# Mutating a nanobody against ribosomal protein eS24

An asparagine sits in a loop just past the end of a helix, next to a phenylalanine, offering its polar amide to any approaching binder. It belongs to the target, small ribosomal subunit protein eS24 from a Thermoprotei archaeon, and the binder was a nanobody of 113 residues. All structures and binding outcomes here were computed, with none measured.

Target sequence: MSSPKWTFEITKERENKLIGRKELLVLIKHVGMGTPARYEVRERIAKAFNIPIDLVYVRSLRTEYGKGESIAEVHIYNDPKRALAFEPEHIRIRNLPPEERKKVLEAKRRG

Starting nanobody: DVQLVESGGGLVQPGGSLRLSCAASESISGILIMAWYRQGPGEQRELVAVILSGGTTNYADSVKGRFTISRDNAKNMVYLLMSNLRPEDTAVYYCNRPGLSPWGQGTQVTVSS

This is the structural model for those sequences.
Amino acid sequence: MSSPKWTFEITKERENKLIGRKELLVLIKHVGMGTPARYEVRERIAKAFNIPIDLVYVRSLRTEYGKGESIAEVHIYNDPKRALAFEPEHIRIRNLPPEERKKVLEAKRRG
Amino acid sequence: DVQLVESGGGLVQPGGSLRLSCAASESISGILIMAWYRQGPGEQRELVAVILSGGTTNYADSVKGRFTISRDNAKNMVYLLMSNLRPEDTAVYYCNRPGLSPWGQGTQVTVSS
């Protein structure tokens, strides 16, 4: 396993039984580089939990400039239907890779 | 909060089977992800299998097709059925919730002829 350029640690977690999702606060350390993209954080979390990526969503990602650190709010669902029901479309789109996000937005404009 | 106790390990010959058990101190029905990990001699702890509350399972490539994770919410139990065991499966096996939950003592599995 190669060393990643940035690391993360989970600092808080909560089981939201009403919605059926796990809610995490994740500290991302990326000293000497820019903030990782939401999709990159999404992939790393999905891999760390060994779950399908369509169950994982980065709800928010806030960077502390000057520190090389960011804080992410991450939601994990127990099935894709719950993710579609509870995660807003704009969040789901923001979690896509750039090429795929561009295609989705382009398709929505054409109709 | 939720304490998890692993059991069912032992010495087994290659090709053999074992079922590991994970007993929870309280209800697991509201816990989204339950997992089994293992740590071999001189190795880092690795994730072996996960089971979500909705029933979805996933496995590390090294055990796929040989191990089966299951959960019994009524009994507050999580299981790992291990089949066709190999010497490489020798490790301490831990049950946990991925995230911040502390590790238990684990249960030793030794595969040796």

Numbering runs sequentially along each chain, without an antibody scheme. The binder's CDR2 met that asparagine, N50, as well as the target's N78. CDR1 lay across target strand residues including E15 and K22, and CDR3 reached the target's E13 and F49. Each trial mutated the running best, initially the starting nanobody.

## Trial 1: G30Y/G54N/G99Q

These binder glycines only grazed the target: G30 at E15 and K17, G54 at N78, and G99 at I10, E13 and F49. Introducing G30Y/G54N/G99Q left predicted affinity about the same, and the starting design stayed.

Y30 packed on the target's K17, while N54 and Q99 hydrogen-bonded to the target backbone at N78 and A48, respectively. However, the binder's P98 and L100 lost backbone hydrogen bonds, which may have cancelled the gains.

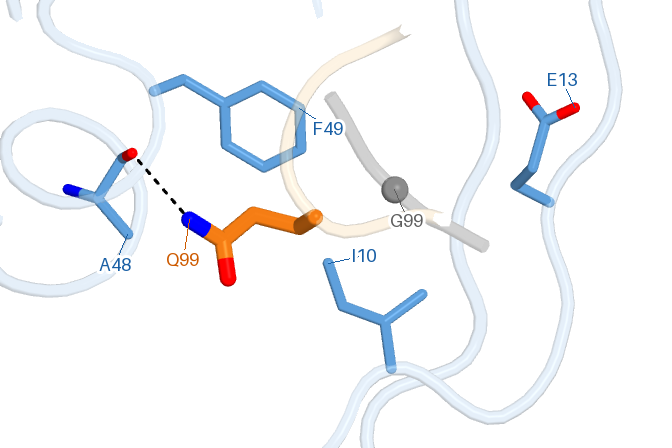
G99Q near target I10, E13, A48 and F49, with the old side chain gray, the new one orange and target residues blue. Dashes in these pictures mark polar contacts in a single prediction; a bond that most other predictions lack is treated as absent in the text.

## Trial 2: V50G

The binder's V50, in CDR2, packed against the target's N50. With V50G, predicted binding went down sharply. Glycine made no steady contact, and removing the side chain probably left a gap beside the target loop.

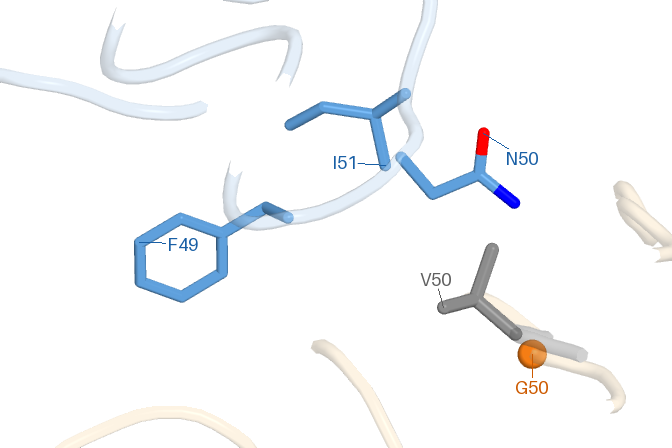
V50G beside target F49, N50 and I51.

## Trial 3: I31V/L32G/N58H

In CDR1, I31 brushed the target's E15, while L32 bonded to E15 through its backbone and lay against G20, R21, K22, I76, Y77 and N78. In CDR2, N58 hydrogen-bonded to the target's N50.

The variant was predicted to bind far less strongly than the running best. No reliable pose emerged, so the loss cannot be assigned, though removing such a well-surrounded leucine is a plausible contributor.

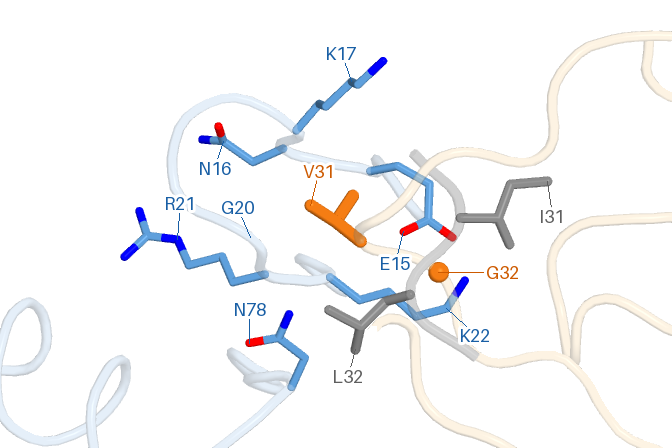
L32G and I31V laid onto the earlier pose, near target E15, G20, R21, K22 and N78.

## Trial 4: G30Y/L32I/G54N

The binder's G30 and G54 scarcely reached the target, whereas L32 filled the space among target residues G20–K22 and I76–N78. Against the running best, this combination was stronger in the prediction and was carried forward.

Y30 packed on the target's E15 and K17, and N54 bonded to the backbone of N78. I32 kept the backbone bond to E15 and much of leucine's packing. The added contacts may have helped, but this trial also differed from trial 1 at both 32 and 99, so no single mutation earns the credit.

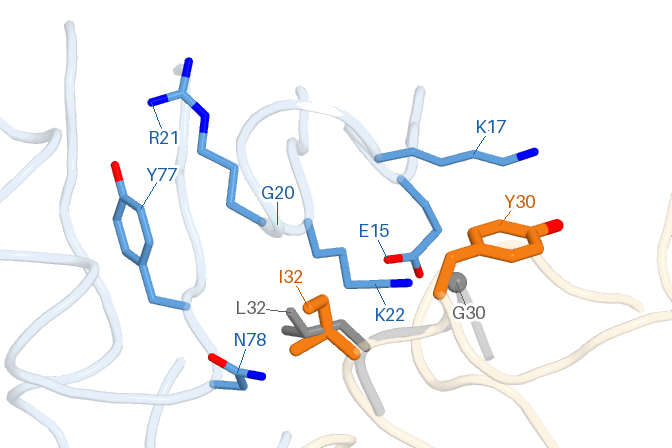
L32I and G30Y near target E15, K17, G20, R21, K22 and N78.

## Trial 5: S101K

S101, in CDR3, made only glancing contact with the target's E13. For the binder carrying S101K, the modelled association was favored, making it the running best.

K101 formed a salt bridge with the target's E9, and the binder's R97 gained one with E13. Positive charge probably suited this acidic strand. The backbone of the binder's Y59 also picked up a hydrogen bond to the target's N50.

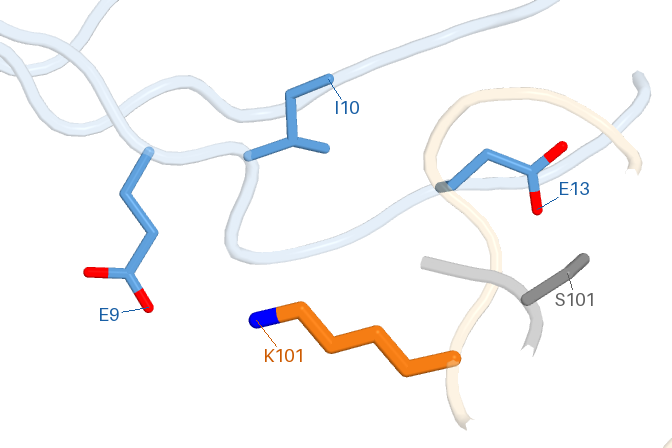
S101K beside target E9, I10 and E13.

## Trial 6: N58Y

The binder's N58 was hydrogen-bonded to the target's N50, including its backbone. The outcome of N58Y was a large predicted loss of binding, with no dependable pose. A bulky ring likely could not replace the small amide's close polar fit, which would also be consistent with the histidine in trial 3.

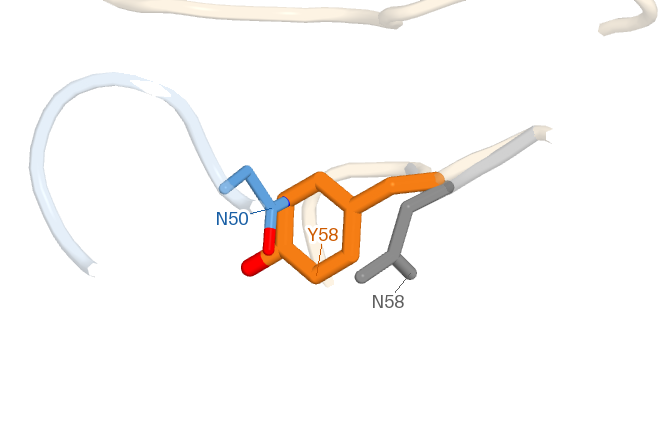
N58Y laid onto the earlier pose, beside target N50.

## Trial 7: Y30G/N54G/P98G

The binder's Y30 rested on the target's E15 and K17, and N54 bonded to N78. P98, in CDR3, packed on the target's F49 and made a backbone bond to K22. Introducing the three glycines lowered predicted affinity.

Each retained only faint contact. Thinner packing and lost hydrogen bonds could explain the drop, but the mutations' shares cannot be separated.

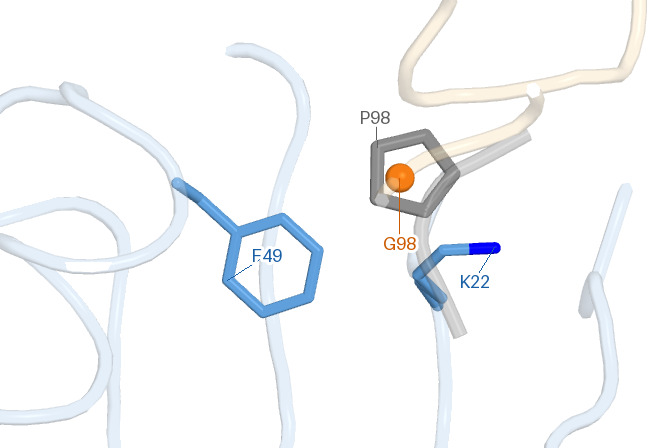
P98G near target K22 and F49.

## Trial 8: P98G/G99Q/L100G

In CDR3, P98 held the target's K22 and F49, while G99 and L100 only skimmed the surface around E13. With P98G/G99Q/L100G, predicted binding went up, and the variant became the running best.

Q99 packed on the target's E13, while both glycines touched lightly. The binder's R97 no longer had its positive charge close to the target's K22. A more flexible loop may have eased that repulsion, though the three mutations can only be credited together.

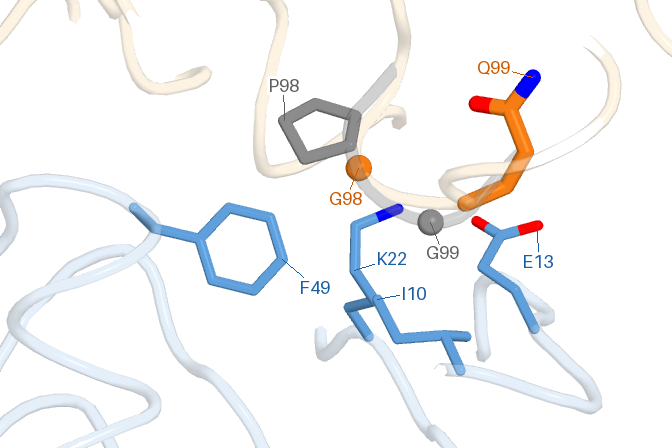
P98G and G99Q near target I10, E13, K22 and F49.

## Trial 9: N54L

N54, in CDR2, packed on the target's N78 and hydrogen-bonded to its backbone. The N54L variant was expected to bind less strongly than the running best.

Leucine lay against the target's D79 instead, and the binder's L52 and S53 also lost their hold on N78. This polar loop appears to prefer a hydrogen-bonding amide to a hydrocarbon side chain.

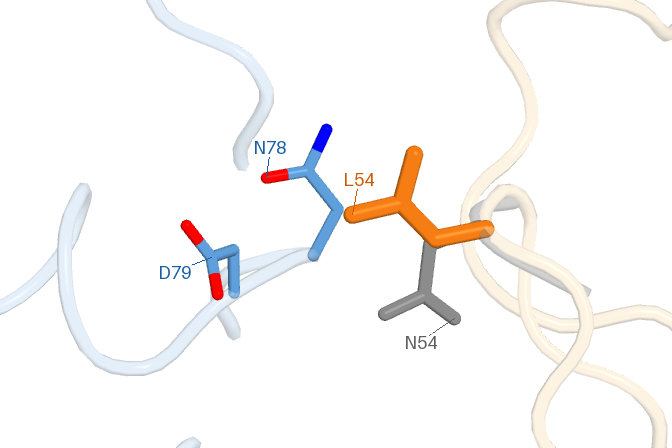
N54L beside target N78 and D79.

## Trial 10: I33L/S53I/Q99L

The binder's I33 packed among the target's K22, F49 and I76, S53 hydrogen-bonded to N78, and Q99 rested on E13. Compared with the running best, the variant was computed to be much weaker.

It had no trustworthy pose to inspect. Isoleucine cannot make the serine's side-chain bond, but either leucine might also have contributed.

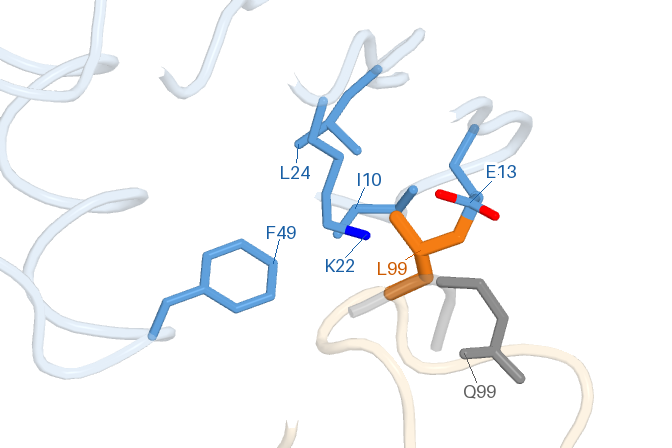
Q99L near target I10, E13, K22, L24 and F49.

## Trial 11: Y30G/G98P/Q99A

The binder's Y30 covered the target's E15 and K17, G98 hovered near K22 and F49, and Q99 lay on E13. For this variant, the predicted association was disfavored.

Proline regained its earlier contacts and A99 packed on the target's I10 and E13. However, the tyrosine's packing vanished, the binder's I33 lost K22, F49 and I76, and R97's charge again approached the target's K22. Any of these might have cost binding.

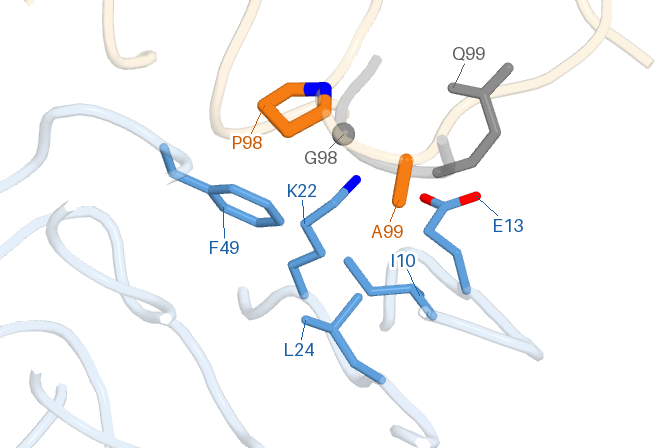
G98P and Q99A near target I10, E13, K22, L24 and F49.

## Trial 12: I31Y/L52T/S53Y

The binder's I31 packed on the target's E15, while L52 and S53 both engaged N78. The outcome was a steep loss of modelled binding.

The nanobody took a different pose, with T52 on the target's V104 and Y53 hydrogen-bonded to E89. The original site may have had no room for the tyrosines, although the leucine's replacement could also have mattered.

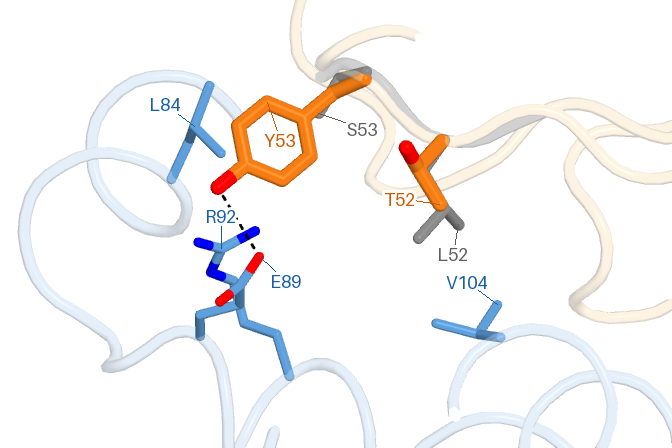
S53Y and L52T near target L84, E89, R92 and V104, with the old binder laid onto the new pose.

## Trial 13: Y30W/N54R/G98N

The binder's Y30 lay on the target's E15 and K17, N54 bonded to the N78 backbone, and G98 made only light contacts. Introducing Y30W/N54R/G98N greatly lowered predicted affinity.

W30 kept the tyrosine's partners, and N98 hydrogen-bonded to the target's E13. R54 formed a salt bridge with the target's D79 but came close to its positive R82. That repulsion and the lost bonds from binder positions 32 and 54 may have outweighed the new contacts.

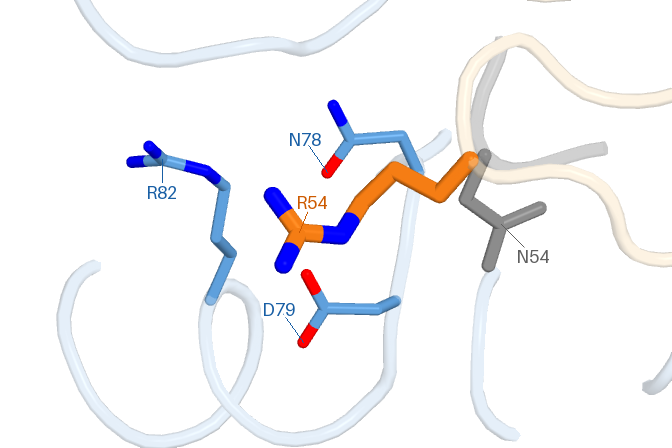
N54R near target N78, D79 and R82.

## Trial 14: V50Q

The binder's V50 now packed on the target's N50 and I51. With V50Q, computed binding fell a long way.

Glutamine hydrogen-bonded to the target backbone at F49 and N50, but the binder's I33, L47 and N58 each lost packing. Taken with V50G, this suggests a space suited to a compact, nonpolar side chain.

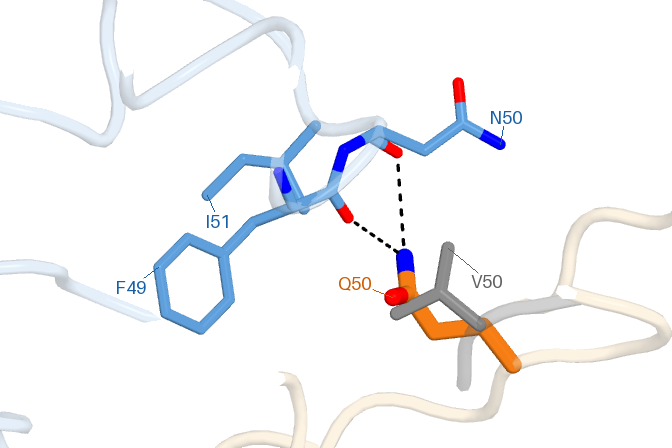
V50Q beside target F49, N50 and I51.

## Trial 15: I31V/I33V/V50F

The binder's I31 touched the target's E15, I33 sat among K22, F49 and I76, and V50 met N50 and I51. The variant was predicted to bind far more weakly, and no convincing pose was found. Phenylalanine may have crowded the valine's space, but the shortened isoleucines could share the blame.

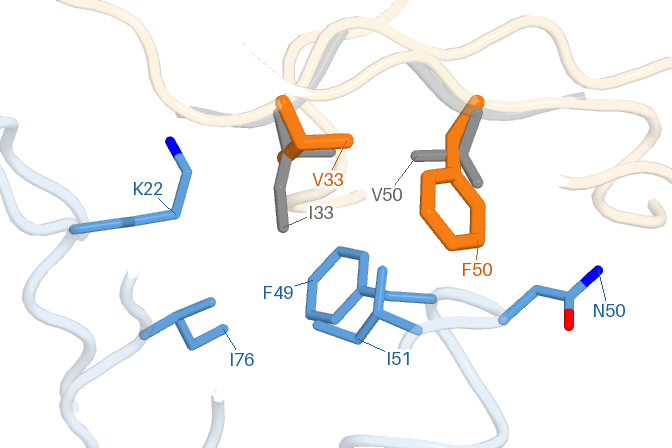
I33V and V50F laid onto the earlier pose, near target K22, F49, N50, I51 and I76.

## Trial 16: R97I

R97, in CDR3, made a salt bridge with the target's E13 and a backbone bond to K22. R97I was weaker than the running best in the prediction.

Isoleucine hardly reached either partner. The backbones of the binder's Q99 and G100 bonded to E13 instead, apparently without making up for the lost charge pair.

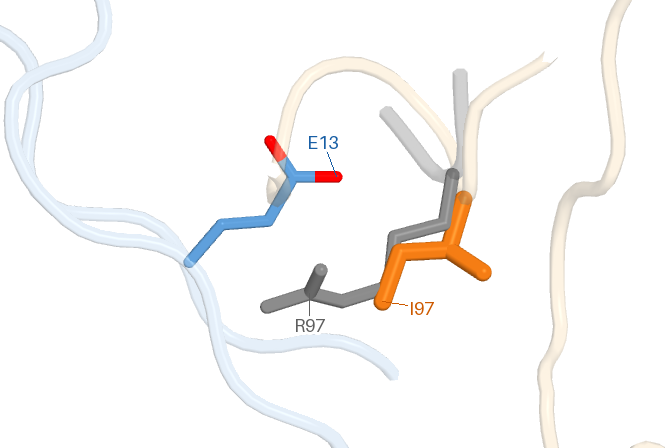
R97I beside target E13.

## What this target wants

The best design came from trial 8 and carried G30Y/L32I/G54N/P98G/G99Q/L100G/S101K. Its predicted binding was far better than the start's, with a confidently modelled interface.

Final nanobody: DVQLVESGGGLVQPGGSLRLSCAASESISYIIIMAWYRQGPGEQRELVAVILSNGTTNYADSVKGRFTISRDNAKNMVYLLMSNLRPEDTAVYYCNRGQGKPWGQGTQVTVSS

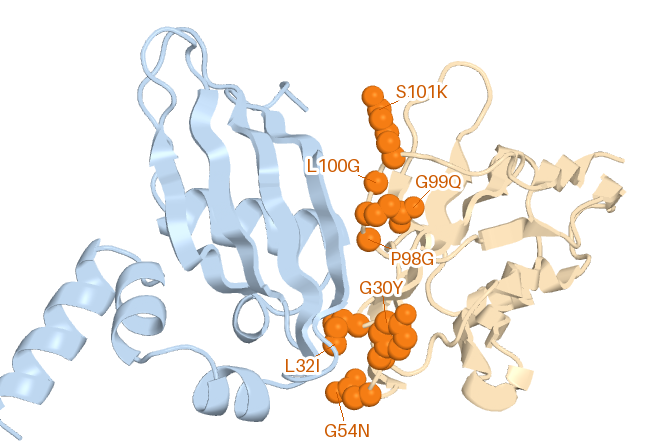
The final complex, target pale blue and binder pale orange, with side chains that differ from the start as orange spheres.

Around the target's N50, the predictions favor a compact valine at binder position 50 and a hydrogen-bonding asparagine at 58. At the target's N78, they favor asparagine at 54, alongside the binder's L52 and S53. Facing the acidic strand, they favor arginine at 97 and lysine at 101, although the lysine's salt bridge with E9 was not among the final contacts.

With less certainty, because these mutations came in groups, they favor tyrosine at 30 over the target's E15 and K17, branched hydrophobic residues at 32 and 33 against K22 and I76, and glutamine flanked by glycines at 98–100.

The predictions argue against removing or lengthening the side chain at binder position 50, putting a ring at 58 or leucine at 54, and giving up the charge at 97. A new hydrogen bond or salt bridge was often not enough when neighboring contacts were lost.